Researcher: The target is THAP domain-containing protein 2-like from Diabrotica virgifera virgifera: MVSCAKRSCNHRAGVDKKKTSGITFHRFPKDPEHRKKWITFVNRGAWVPTTYSVLCSKHFSEKYIDRTSRSLVRLRDNAVPTIDLMQLQELSKLGGRNAYDFIKRAFQLILSNDQALKYSWKGMKGNRKFNDTRLATLLLRAADVTGLADSQKTSECAIQTCLNGLRRASDRKATVLNKTF

The starting minibinder has 71 residues: PSPEEREVAALRRRLQDLFFDAEEKMDERGLPDAPEWMSLQSKFFTLMADDDATPAQLKKLVAEFEGLLAQ

Modelled complex:
């Protein structure tokens, strides 16, 4: 029996209900630079993976997961773990009246307004790109878990609206503050 | 861009402005959870996420938002 290497994760190979639960277990990559990214994600100090160490599939964005086989789920060669299940569980408990309400609550919890203003969804006009960040992946996965959104594109539109709304509020606040007092 | 593409883009920009105005207004009214407002939010995100949205669909939603704001 082999447990997921992430300490906050309780998933174990051999006790999981196989592919009906949708959780799979994957050994660490052999390439040293790729392997370092997984070790950094695990964040256990001086810990080093053995040949048998694994991470469960719940730590990976869906873009890294190859489900084309009916019997075998594989990680793509470039897969990097980005999803902390503790953070995902905390966000999933927030609830919401609809997908936008949930995403707005979750967004405000994980990113300060000052940090959010450094981003736009696609990284236009000198802003950092948000759509490829760990935080964007976390928000999209959390929204999917709630079942509130019709599609991932609907959730992306909601995140983009949150970013746009913060910039709009910041611009209006700056106009007021620029008046002489 | 074609005339229709320009019209769609302008309507999407107008809808986004109306969305933020409606969000602000419904908060001011003390009705952030009103069923009509929740329904309009859902329609907004469905239509804004639809790459094939037509000017007719967008104009209809603009009118619904304008109606909400006028209450």
């Amino acid at each position: 029996m082999v447990s997921c290497a992430k300490r906050s994760c309780n998933h174990r190979a051999g006790v999981d209900k196989k592919k009906t639960s949708g959780i799979t277990f994957h050994r660490f990559p052999k390439d040293p630079e790729h392997r370092k990214k997984w070790i950094t994600f695990v964040n256990r100090g001086a810990w080093v993976p053995t040949t048998y160490s694994v991470l469960c599939s719940k730590h990976f964005s869906e873009k890294y997961i190859d489900r084309t086989s009916r019997s075998l789920v594989r990680l793509r060669d470039n897969a990097v773990p980005t999803i902390d299940l503790m953070q995902l569980q905390e966000l999933s408990k927030l609830g919401g009246r609809n997908a936008y309400d949930f995403i707005k609550r979750a967004f405000q919890l994980i990113l300060s307004n000052d940090q959010a203003l450094k981003y736009s969804w696609k990284g236009m006009k000198g802003n950092r790109k948000f759509n490829d960040t760990r935080l964007a992946t976390l928000l999209l996965r959390a929204a999917d878990v709630t079942g509130l959104a019709d599609s991932q594109k609907t959730s992306e539109c909601a995140i983009q609206t949150c970013l746009n709304g913060l910039r709009r509020a910041s611009d209006r606040k700056a106009t007021v503050l620029n008046k002489t007092f | 861009p074609s005339p229709e593409e320009r019209e769609v883009a302008a309507l999407r920009r107008r809808l986004q402005d109306l969305f933020f105005d409606a969000e602000e207004k419904m908060d001011e009214r003390g009705l952030p959870d009103a069923p009509e407002w929740m329904s309009l939010q859902s329609k907004f995100f469905t239509l804004m996420a639809d790459d094939d949205a037509t000017p007719a669909q967008l104009k209809k939603l603009v009118a619904e938002f304008e109606g909400l704001l006028a209450q």

Where do they meet?

Modeller: Two binder helices lie against a mostly helical target surface around Y100 and T161, bordered by the positively charged R97, K104, K153, R168 and R172. All structures and outcomes here are computed predictions about the interface, with nothing measured.

Researcher: Binder Q41, in helix 2, hydrogen-bonds to target N98 and rests against Y100. What does Q41L do to predicted affinity?

Modeller: It lowers it. Leucine still touches Y100, but its side chain cannot hydrogen-bond to N98, which probably explains the loss. The parent sequence, meaning the best design so far, stays unchanged.

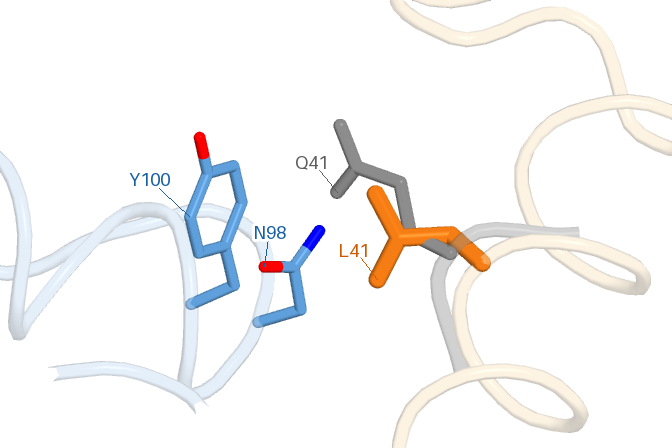
Q41L beside target N98 and Y100, with the old side chain gray, the new one orange and target residues blue. Throughout, dashed lines are the polar contacts of just the one model drawn; some don't hold up in repeat predictions, and the text doesn't count them.

Researcher: Binder E23, in helix 1, lies against target Y100, hydrogen-bonds to it and forms a salt bridge with K104. Is E23R an upgrade or a downgrade?

Modeller: A large predicted downgrade. No reliable bound arrangement emerges. Reversing the charge would remove the salt bridge and probably repel K104.

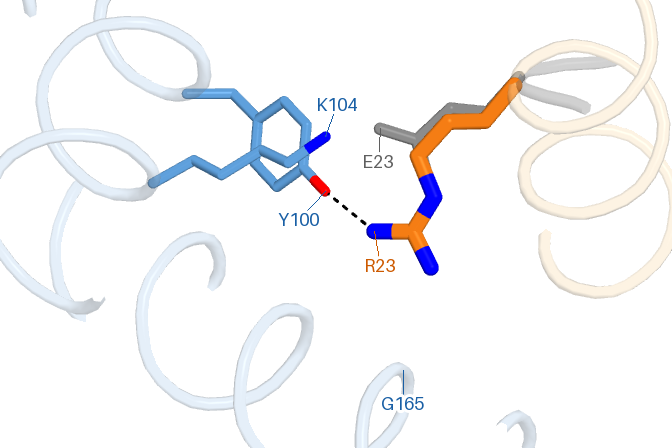
E23R with target Y100, K104 and G165.

Researcher: Binder T46, in helix 2, only grazes target D150. Is the binder improved by T46H?

Modeller: It appears so in the predictions. Histidine hydrogen-bonds to D150 and sits against both it and target T154. The longer polar side chain seems to span a gap that threonine leaves open. T46H joins the parent sequence.

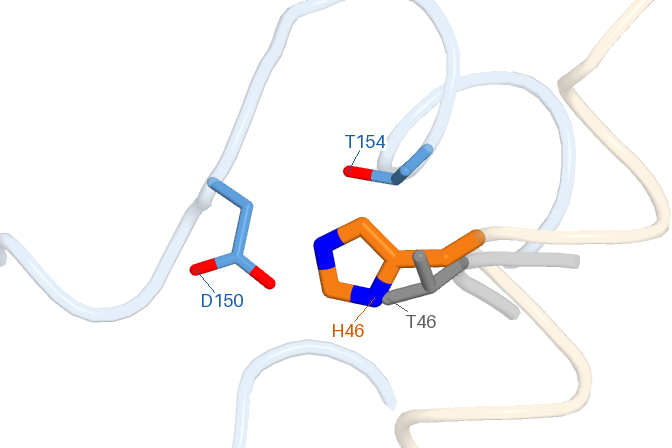
T46H with target D150 and T154.

Researcher: Binder D33, in a loop, leans on target R97, while L58 in helix 3 has no lasting target contact. Would D33G/L58G bind better or worse than the parent sequence?

Modeller: Better, by prediction, and both edits carry forward. G33 hardly reaches R97, but binder P32 now meets that arginine, and binder M48 meets target C157. Glycine may let the loop settle differently, though neither edit can be credited alone.

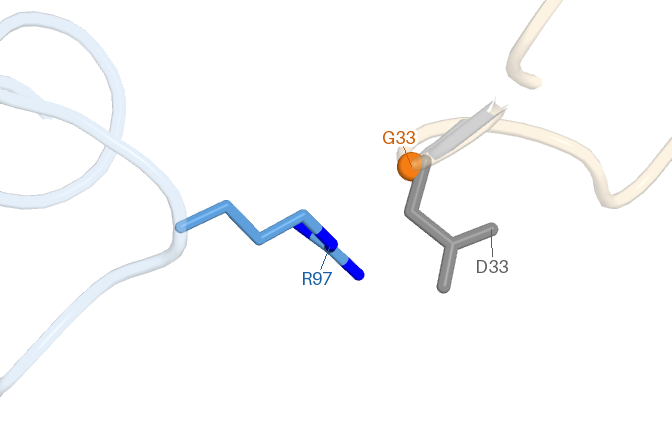
D33G with target R97.

Researcher: Binder E24, in helix 1, forms a salt bridge with target R172. Gain, loss or no change from E24W?

Modeller: A large predicted loss. The binder cannot be placed with confidence, so there are no new contacts to interpret. The bulky indole may fit poorly beside the target's arginines.

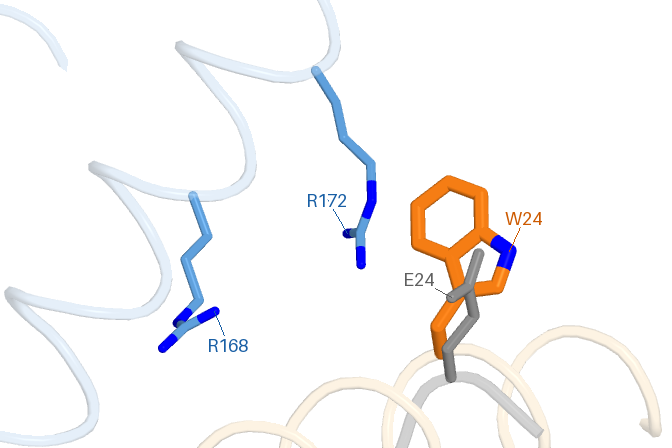
E24W with target R168 and R172.

Researcher: In binder helix 2, F44 brushes target T161, while A49 nestles against target K153 and T154, with a backbone hydrogen bond to K153. What does F44N/A49W do to affinity?

Modeller: It sharply lowers predicted affinity, leaving no dependable pose. Tryptophan may crowd the target, and losing phenylalanine may loosen the binder's own packing, but this design cannot separate the two effects.

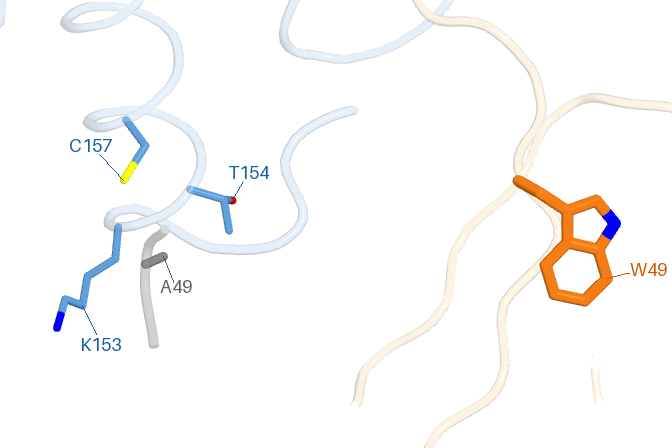
A49W laid onto the earlier design's pose, with target S151, Q152, K153, T154, S155 and C157.

Researcher: Take A49W alone, replacing that same alanine against target K153 and T154. Upgrade or downgrade?

Modeller: A predicted downgrade. The binder adopts a different pose, where W49 hydrogen-bonds to the backbone of target E90 and L91 and contacts L91, K93, L94, A106, L109 and I110. The original site probably lacks room for tryptophan, and extensive contacts elsewhere need not make a better design.

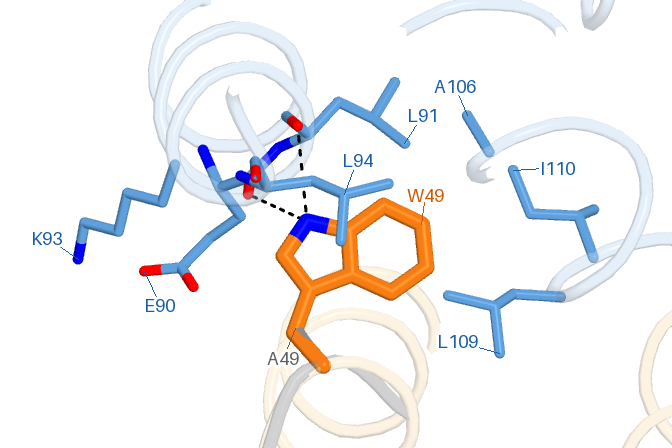
A49W with the old binder laid onto the new pose, beside target E90, L91, K93, L94, A106, L109 and I110.

Researcher: Binder Q16, in helix 1, hydrogen-bonds to target N164. Does Q16E improve the binder?

Modeller: The predictions suggest so. Glutamate keeps the hydrogen bond and also settles against N164. It is nearly the same shape as glutamine, and its negative charge may suit this positively charged region. Q16E enters the parent sequence.

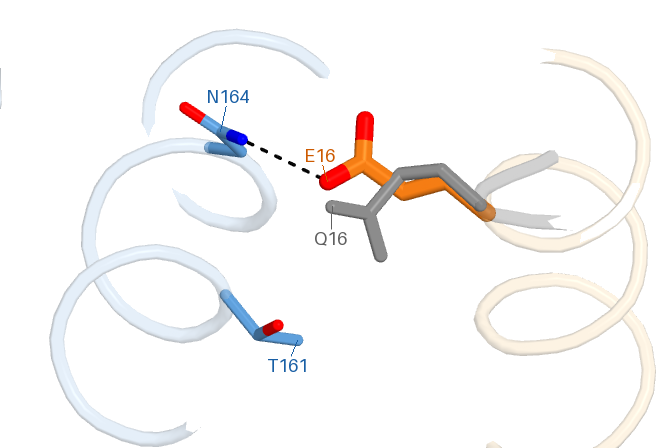
Q16E with target T161 and N164.

Researcher: Back to binder E24 and its salt bridge with target R172. Gain, loss or no change from E24D?

Modeller: No meaningful change is predicted. The shorter aspartate pairs with target R168 instead, apparently an even trade. The parent sequence keeps E24.

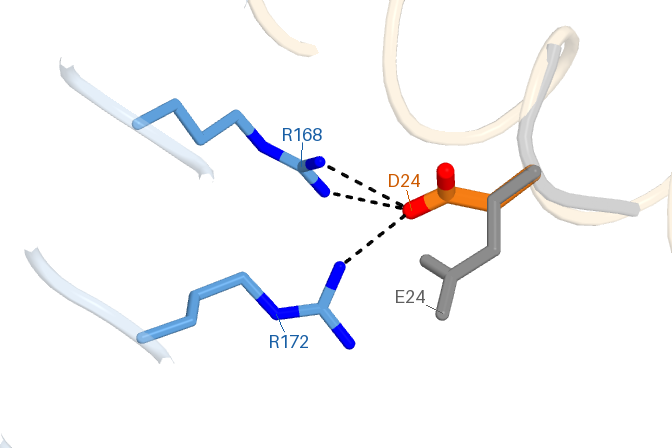
E24D with target R168 and R172.

Researcher: E24N removes the charge that pairs with target R172. What does that do to affinity?

Modeller: Predicted affinity holds about steady, although asparagine only skims target R168. A salt bridge here therefore seems dispensable, which points to bulk or hydrophobicity as the trouble with tryptophan. E24 stays.

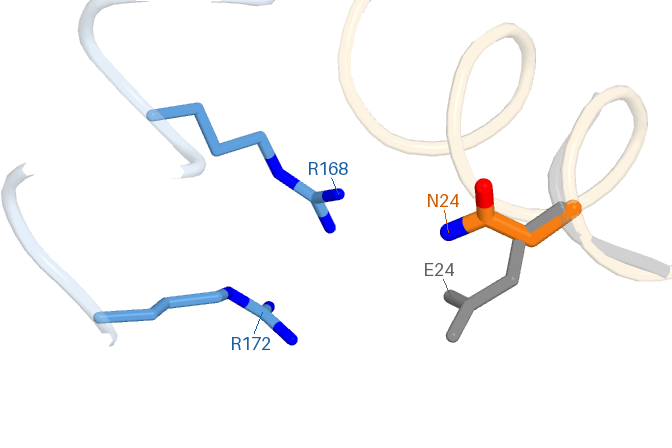
E24N with target R168 and R172.

Researcher: E23V replaces the binder glutamate that engages target Y100 and K104. Is that an upgrade or a downgrade?

Modeller: A steep downgrade in the predictions. Valine makes no sustained target contact, and binder P32 loses touch with target R97. Since both a neutral and a positive replacement fare badly, glutamate's own hydrogen bond and salt bridge probably matter.

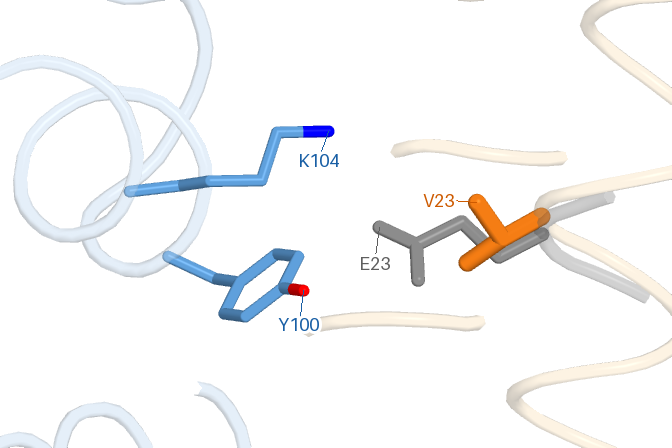
E23V with target Y100 and K104.

Researcher: Binder D51, in a loop, forms a salt bridge with target K153. Is the binder improved by D51S?

Modeller: It appears not; predicted binding is about the same. Serine gives up the bridge and finds no stable replacement contact. Water may compete well for these charges, leaving the pair worth little. The parent sequence retains D51.

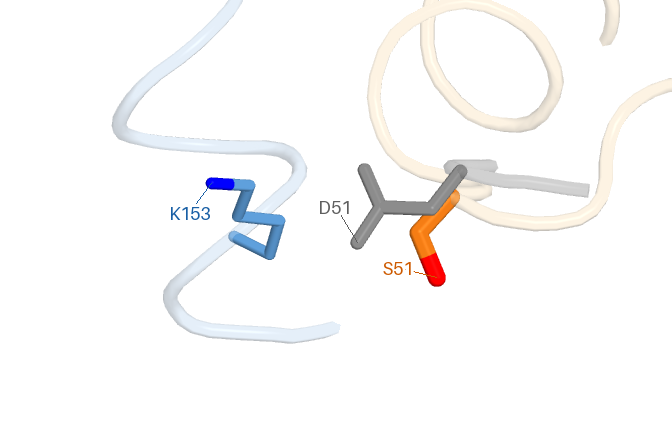
D51S with target K153.

Researcher: Binder E16 touches and hydrogen-bonds to target N164, and loop residue P32 rests on target R97. Would E16Q/P32Y bind better or worse than the parent sequence?

Modeller: Far worse, by prediction. Q16 keeps the hydrogen bond but loses the packing, while Y32 still meets R97. Undoing Q16E probably accounts for some of the drop. Replacing the rigid proline may also disturb the loop, but P32Y is not assessed alone.

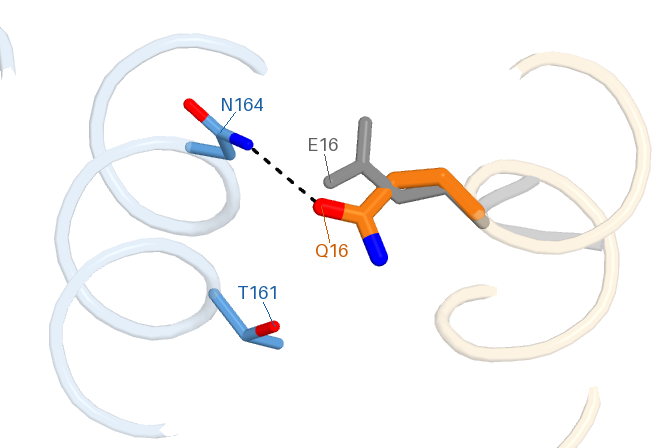
E16Q with target T161 and N164.

Researcher: Binder F20, in helix 1, lies across target T161, N164, G165 and R168. Gain, loss or no change from F20R?

Modeller: A heavy predicted loss, with no trustworthy placement of the binder. A flat ring plausibly suits the surface left open by G165, whereas arginine would cover it poorly and bring positive charge close to R168.

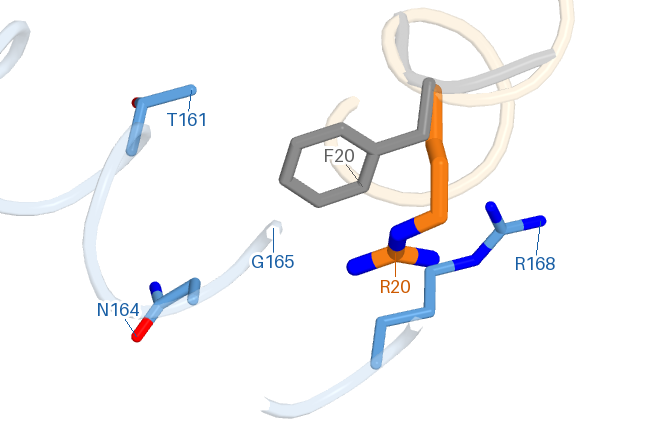
F20R laid onto the earlier design's pose, with target T161, N164, G165 and R168.

Researcher: F20S puts a small polar side chain where that ring covers the target helix. What happens to affinity?

Modeller: It is predicted to fall. Serine touches and hydrogen-bonds to target R168 but loses the ring's other contacts, and binder E16 loses its hold on target N164. The new hydrogen bond apparently cannot replace broad packing.

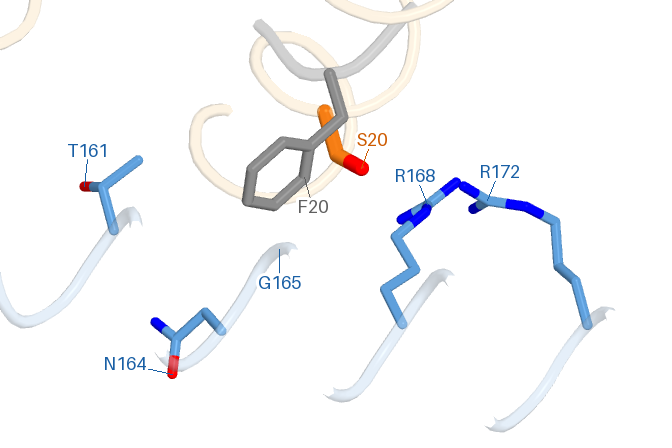
F20S with target T161, N164, G165, R168 and R172.

Researcher: A49E places an acid where the binder's alanine meets target K153 and T154. Upgrade or downgrade?

Modeller: A large predicted downgrade, and no convincing complex forms. Despite the nearby lysine, glutamate probably runs into the same shortage of space as tryptophan.

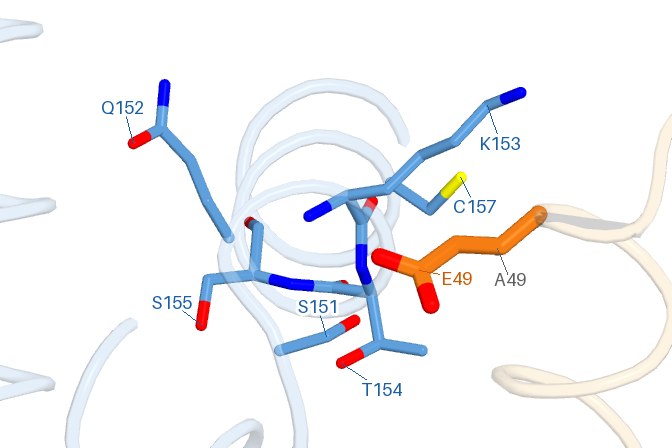
A49E laid onto the earlier design's pose, with target S151, Q152, K153, T154, S155 and C157.

Researcher: Which design ranks highest overall?

Modeller: The one carrying Q16E/D33G/T46H/L58G, which ranks far above the start and has a confidently predicted interface: PSPEEREVAALRRRLEDLFFDAEEKMDERGLPGAPEWMSLQSKFFHLMADDDATPAQGKKLVAEFEGLLAQ

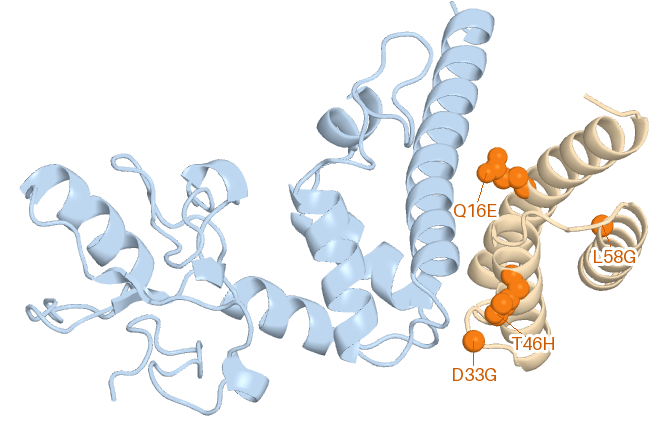
The whole final complex, with the target pale blue, the binder pale orange and side chains that differ from the start as orange spheres.

Researcher: What does this target want from a binder?

Modeller: The predictions favor an aromatic centre with well-placed polar groups around it. On the binder, that means phenylalanine at 20 over target G165, glutamate at 23 for target Y100 and K104, and glutamate at 16 for target N164. They also favor glutamine at 41 for target N98, histidine at 46 for target D150, and a small alanine at 49. Binder F19 and F45 cover target Y100 and T161, though no edit tests them, and the glycines at 33 and 58 are supported only as a pair.

Salt bridges appear unequal: those from binder positions 24 and 51 can each go at little predicted cost, while both replacements at 23 are very costly. The predictions also argue against a large aromatic at 24, larger side chains at 49, and giving up the ring at 20 or the hydrogen bond at 41.